# Antibody Fv substitutions against a bacterial DUF882 domain-containing protein

Target, a bacterial DUF882 domain-containing protein (residues unprefixed): MGNISKNFSRAEFACHCGCGYDEVSFALASALQKLRGRIGKPIVVISGCRCAKHNRAVGGAKSSQHLRGTAADVVAPGITLFELFNHALEIPEFSRGGIGIYPGRFLHLDVRGRPARWSYGGLTFPAALAKIQIDSAPLAGFVGPQGK

Starting Fv (heavy chain H: and light chain L:, each numbered sequentially): VH: DVQLQESGPSLVKPSQTLSLTCSVTGDSVLSGDWSWIRKFPGNRLEYMGYVFYEGFLFYNPSLKSRISITRDTSKNQYYLDLNSVTTEDTATYYCANLLKGYWGQGTLVTVSA VL: DIVLTQSPATLSVTPGNSVSLSCRASQSILKDLHWYQQKSHESPRLLIKYASTLLSGIPSRFSGSGSGTDFTLSINSVETEDFGMYFCQQDLRTPSTFGGGTKLEIK

Co-folded model of the target and the binder:
């Protein structure tokens, strides 16, 4: 049992700079809990809330939903990014919100209240989608902001 | 104006760990992909791995048990460790951000007894 | 792993003539193919991304084409500064891989 939903705790969303910002929105946590229920497997939050300083450091957009606690970068071990994407589309808050594809890495999911679709790496969104459908290589590990 | 500079030993003995540093100026090692690539004698290039945004990692499966990529955000550096080297690991090693087109100058590392 | 085969291994050309360099993938890589130039004692320089997108600052005599498995880098009216090694790279399937290179040299 998590402290914000059945499978999620606020600490999982804390800003990686160590400032303590963990004000994840209920709408995001609720949407992630629905997604968790659909896939039946753990969801790992790679990045949740970001304070303004940390958002600048990682090259985040000035209007990033991570600043508002309404976005998470996620993976689900044992699920491909393509499968996770298809499940996320069945969650109204994500289908009506932002989805960013980071091939070989993670999905950005947010509850901004209007559709946005993009990809990392200079790819168009359709090209990134094709890439995650084709490339089934295992995802790499996670070391956090300190690189240790 | 972004610059990448490799540093480390030019000679490493077999079975030792090859350790290199990439010092980055003009951009943050937290922002984007920061890769290691090597070029063997005979001009063959190999993509070794990267560290990405929030510490996400990728290692080439051919190296997975021997390679480690880490970073130090306070120094704005990232590192390559390659364990248990053999003469087959003799190459010029580059740090790079491929999407932005940044490459270091390259450093030749010779593995020899 | 995706194997990229570059041909010819060496291409001799007189400045002013045009050339085409080939890169063939062992399976379809859609358009996820990138071209690099590496001159002697220099680092690789990205010329073209995604088969055909020329980077800012690269002379317009360079162009790229192809999709799927067959890709071409063309240099219209080769200049003396164009001699060196040319590599292709795919990034569709992990791990990313490079071709063996084509050496462009003066005839």

All structures and effects on binding described here are computed, and none has been tested by experiment.

## Step 1: H:S31F/H:F56Y

Relative to the starting design, H:S31F/H:F56Y gives a large predicted loss. In CDR-H1, H:F31 packs against V58 and G59, which the serine only grazes. In CDR-H2, H:Y56 keeps I46 and R105, trades F106 for F142 and hydrogen-bonds to the G104 backbone. A hydroxyl may suit this largely nonpolar site poorly, but either substitution could be responsible.

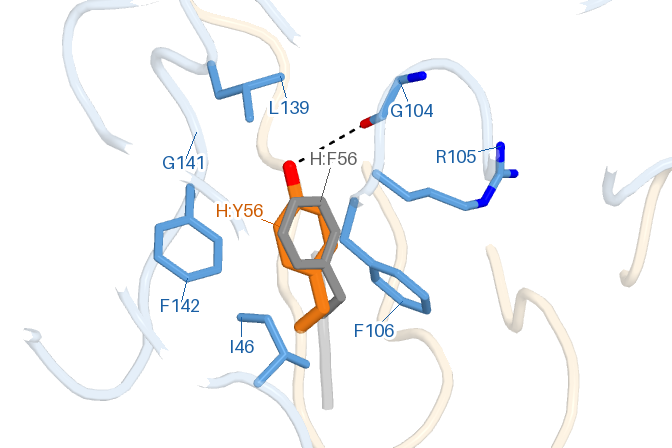
H:F56Y beside I46, G104, R105, F106 and F142, with the old side chain gray, the new one orange and target residues blue. In every panel, a dashed line is a polar contact in that particular model; the text goes by what most predictions agree on, which may be fewer bonds.

## Step 2: H:L57M

H:L57M is favored by the calculation and becomes the incumbent. The CDR-H2 leucine contacts only V143, whereas methionine also lies against G141 and forms a main-chain hydrogen bond with it. The flexible, unbranched side chain may let the two backbones settle together. Elsewhere, L:R93 gains a hydrogen bond to the I134 backbone.

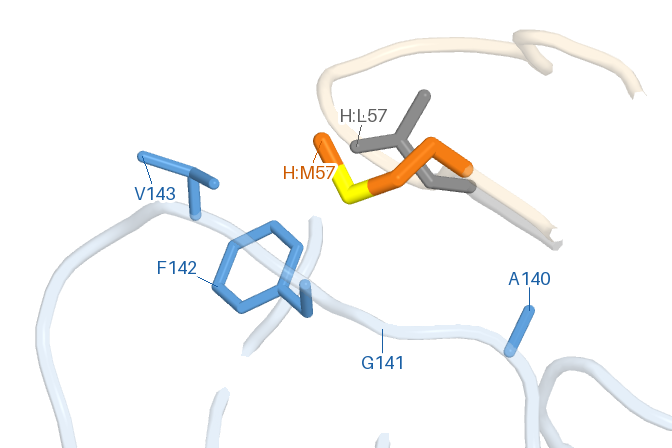
H:L57M beside A140, G141, F142 and V143.

## Step 3: H:E54F/H:F56Y/H:M57K

The calculation strongly disfavors H:E54F/H:F56Y/H:M57K. H:E54, in CDR-H2, hydrogen-bonds to the target's H16, S47 and H54 and forms a salt bridge with R50. Phenylalanine can only pack there, and this loss of polar pairing is a plausible cause. H:Y56 also shifts from A140 and F142 toward G144 and P145, while H:K57 exchanges the G141 backbone bond for one with V143.

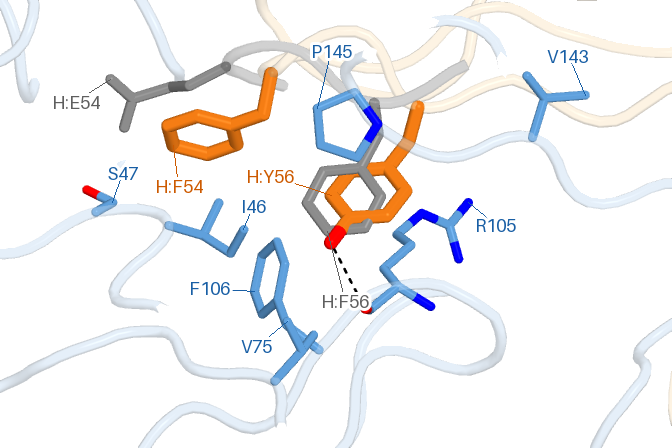
H:F56Y and H:E54F near I46, S47, R105, F106 and P145.

## Step 4: H:D33E/H:E54H/H:L99Y

A large predicted loss follows H:D33E/H:E54H/H:L99Y. In CDR-H1, H:E33 retains the aspartate's salt bridge with R105 but loses its contacts with Y120. Histidine at H:54 still hydrogen-bonds to H16 and H54, but gives up S47 and R50. In CDR-H3, H:Y99 covers Y120 and G121 as leucine does. The thinner polar network may explain the result, though no single substitution is isolated.

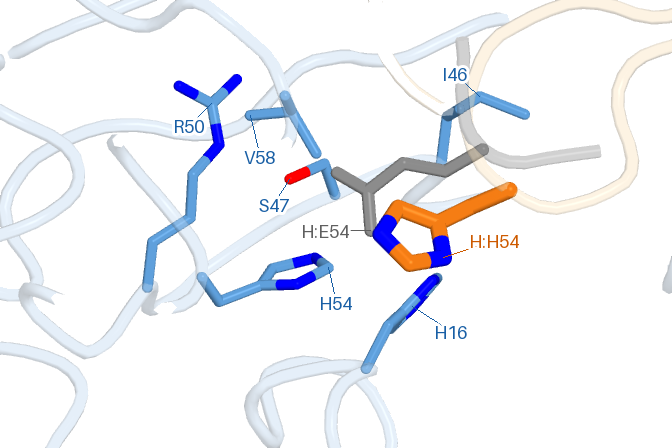
H:E54H near the target's H16, S47, R50, H54 and V58.

## Step 5: H:G55L

H:G55L alone produces a predicted loss. The CDR-H2 glycine forms a main-chain hydrogen bond with V143; leucine loses it and makes only marginal contact with V143, G144 and P145. The backbone bond of H:M57 moves from G141 to V143, suggesting that a side chain at H:55 disturbs the alignment of the two loops.

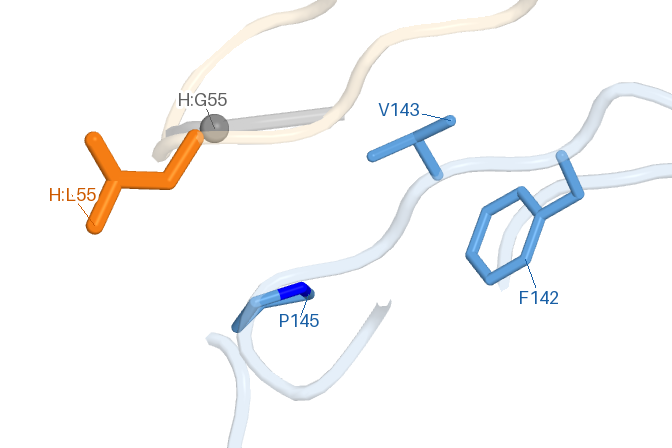
H:G55L beside F142, V143 and P145.

## Step 6: H:F52Y/H:M57K/H:L99T

H:F52Y/H:M57K/H:L99T is heavily disfavored by the calculation. In CDR-H2, H:Y52 keeps R105, F106 and Y120 but loses Y102, and H:K57 bonds to the backbone of V143 instead of G141. The smaller H:T99 reaches G121 but no longer Y120, while H:E54 loses its bonds to S47 and R50. All three replacements add polarity where nonpolar side chains pack, which may account for the decline.

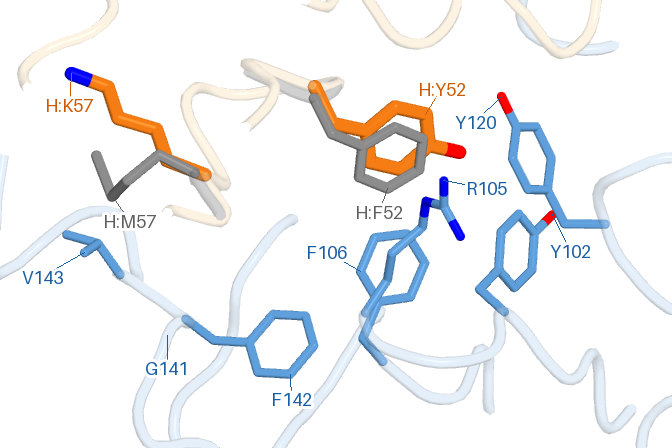
H:F52Y and H:M57K near Y102, R105, F106, Y120, G141 and V143.

## Step 7: H:F56L/L:Y50F

H:F56L/L:Y50F yields a predicted gain and is carried forward. H:L56 preserves the packing against I46, R105, F106 and F142, losing only A140, so this site does not appear to need a ring. In CDR-L2, L:F50 gives up the tyrosine's hydrogen bond to the G121 backbone and rests against G122 as well as L123. Better nonpolar fit at either site may outweigh that bond and the H:E54 salt bridge with R50, which also disappears.

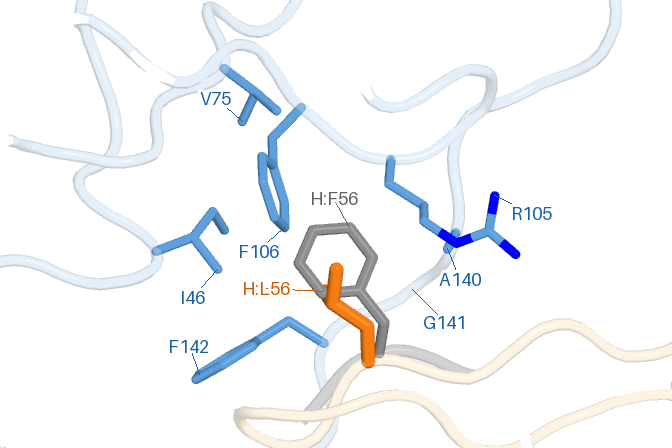
H:F56L among I46, R105, F106, A140 and F142.

## Step 8: H:F52M/H:M57I/L:D32E

The calculation disfavors H:F52M/H:M57I/L:D32E. H:M52 retains R105 and Y120 but drops the ring's contacts with Y102 and F106. H:I57 packs against V143, and its backbone bond moves there from G141. In CDR-L1, the longer L:E32 forms a salt bridge with K131, which the aspartate scarcely reaches in the incumbent. That ion pair appears insufficient to offset the other changes, including a lost backbone hydrogen bond from H:D33 to Y120.

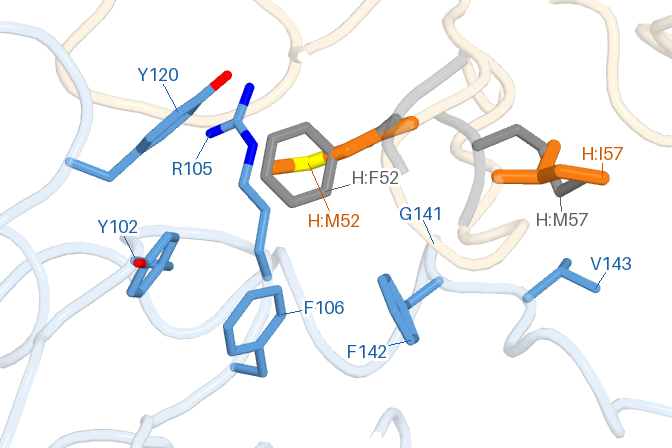
H:F52M and H:M57I near Y102, R105, F106, Y120, G141 and V143.

## Step 9: H:D33E/H:F52M/H:M57I

With H:D33E/H:F52M/H:M57I the result is a predicted gain, and all three enter the incumbent. H:E33 keeps the R105 salt bridge and a hydrogen bond to Y120. H:M52 again packs against R105 and Y120, but H:I57 now preserves the G141 backbone bond. H:Y53 adds packing against S47 and D73, and H:L56 reaches A140.

This design differs from that of step 8 only in having glutamate at H:33 and aspartate at L:32, rather than the reverse. Since H:D33E also occurs in the disfavored step 4, any benefit probably depends on its neighbors; a longer acid may fit better beside methionine than beside phenylalanine.

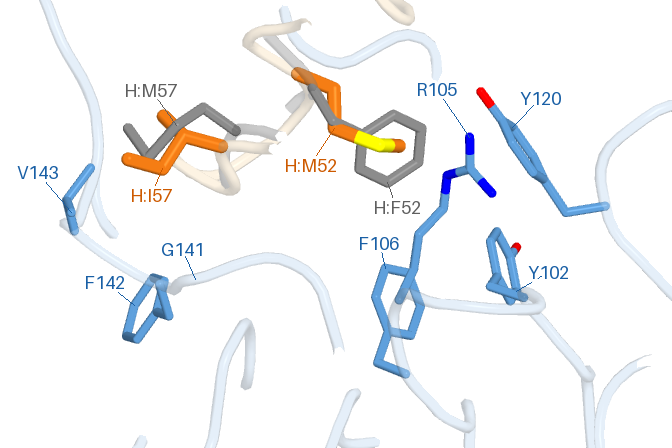
H:M57I and H:F52M beside G141, V143, Y102, R105, F106 and Y120.

## Step 10: H:E54Y/H:G55D

H:E54Y/H:G55D brings a predicted loss. H:Y54 hydrogen-bonds to S47 and adds packing against I46 and F142, but lacks the glutamate's bonds to H16 and H54. H:D55 loses the glycine's main-chain bond with V143, as leucine does in step 5, and H:Y53 disengages from S47 and D73. Extra aromatic surface seems a poor exchange for these directional interactions.

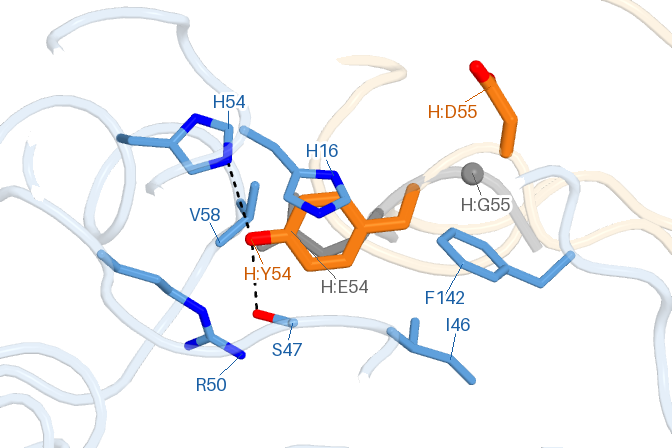
H:E54Y and H:G55D near the target's H16, I46, S47, H54 and F142.

## Step 11: H:L30I/H:L99K/L:T94M

For H:L30I/H:L99K/L:T94M, the predicted loss is large. In CDR-H1, H:I30 preserves the leucine's contacts with A57 and V58. H:K99 keeps Y120 but loses G121 and places a positive charge near R105. In CDR-L3, L:M94 abandons the threonine's hydrogen bonds to D135 and its packing against A137. Charge repulsion and the loss of this light-chain anchor are both plausible causes.

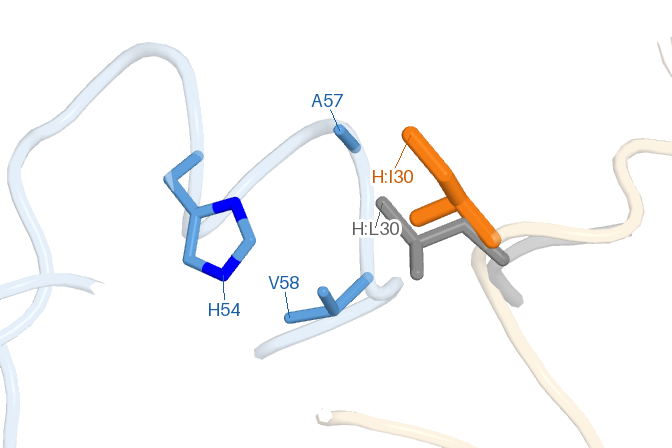
H:L30I beside the target's H54, A57 and V58.

## Step 12: H:G32M/H:E54F

H:G32M/H:E54F is strongly disfavored by the calculation. Position H:32, in CDR-H1, remains peripheral, with glycine brushing V58 and methionine brushing Y120. H:F54 packs against H16, I46 and S47 but makes none of the glutamate's hydrogen bonds, and H:Y53 again loses S47 and D73. This resembles step 10 and supports a need for polar pairing at H:54, although the added bulk at H:32 could also strain the loop.

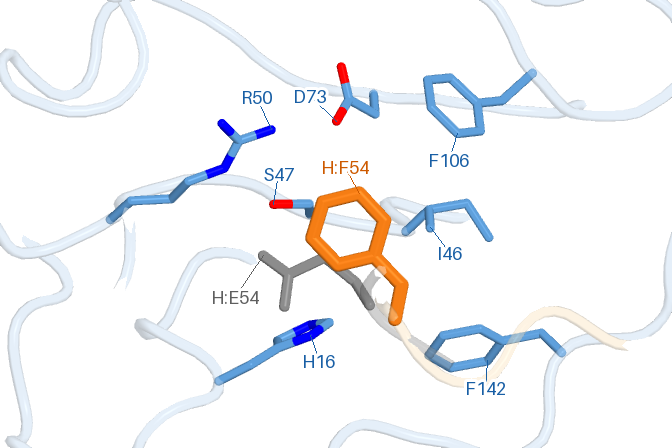
H:E54F near the target's H16, I46, S47, R50 and D73.

## Step 13: H:L30M/H:L99S/L:R93L

A predicted loss accompanies H:L30M/H:L99S/L:R93L. H:M30 keeps A57 but loses V58, and H:S99 has no persistent target contact where leucine covers Y120 and G121. In CDR-L3, L:L93 replaces the arginine's hydrogen bond to the I134 backbone with packing against I134 and D135. H:G55 also loses its bond to V143. Reduced nonpolar coverage by the heavy chain may contribute, as may the missing hydrogen bonds.

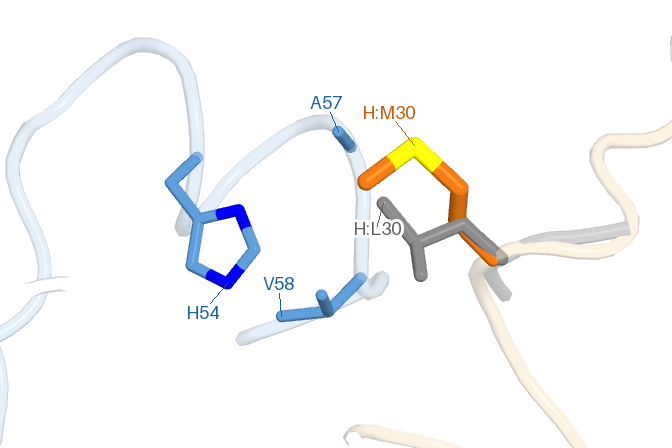
H:L30M beside the target's H54, A57 and V58.

## Step 14: H:E33D/H:L56F/L:F50Y

H:E33D/H:L56F/L:F50Y, which restores three starting residues, incurs a large predicted loss. H:D33 holds R105 but not Y120, and H:F56 lacks the leucine's contacts with F106 and A140. L:Y50 regains the G121 backbone bond at the expense of G122 packing, while H:Y50 loses R105 and A140. The original residues appear to fit less well alongside H:M52 and H:I57, though their individual effects remain unresolved.

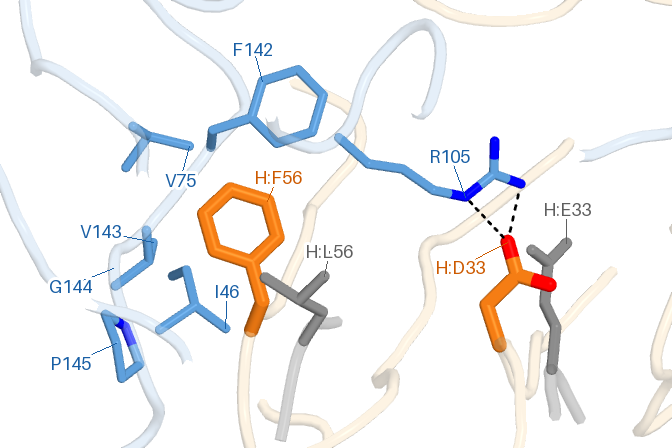
H:L56F and H:E33D near I46, R105, F142 and V143.

## Resulting design

The best design is that of step 9, carrying H:D33E/H:F52M/H:F56L/H:L57I/L:Y50F. It shows a large predicted gain over the start, and its interface is modeled with confidence.

Final sequence: VH: DVQLQESGPSLVKPSQTLSLTCSVTGDSVLSGEWSWIRKFPGNRLEYMGYVMYEGLIFYNPSLKSRISITRDTSKNQYYLDLNSVTTEDTATYYCANLLKGYWGQGTLVTVSA VL: DIVLTQSPATLSVTPGNSVSLSCRASQSILKDLHWYQQKSHESPRLLIKFASTLLSGIPSRFSGSGSGTDFTLSINSVETEDFGMYFCQQDLRTPSTFGGGTKLEIK

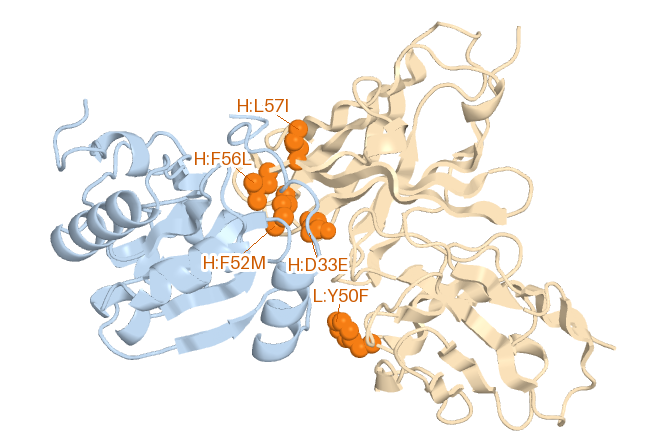
The whole final complex, with the target pale blue, the binder pale orange and side chains that differ from the start as orange spheres.

## What the predictions favor against this target

Most substitutions are tested in combination, so these preferences are largely inferences. CDR-H2 carries much of the modeled interface. Its polar side favors H:E54, hydrogen-bonded to H16, S47 and H54, beside H:Y53, which bonds to R50 and D73. Glycine at H:55 and a nonpolar residue at H:57 support backbone pairing with V143 and G141. Leucine at H:56 suits the site formed by I46, R105, F106 and F142.

Around R105 and Y120, the predictions favor an acid at H:33, specifically glutamate when paired with H:M52, and leucine at H:99. H:L30 provides nonpolar cover for A57 and V58. On the light chain, L:F50 packs against G122 and L123, the acids L:D32 and L:D91 pair with K131, and L:R93 and L:T94 hydrogen-bond to I134 and D135, respectively.

Changes to avoid, judging by the disfavored designs, include a ring at H:54, a side chain at H:55, tyrosine at H:56, lysine at H:57, and a small polar or positive residue at H:99, near R105. Added packing or a new salt bridge does not by itself ensure a predicted gain; the favored designs adjust nonpolar fit while keeping the hydrogen bonds of H:E54 and the backbone pairing of CDR-H2.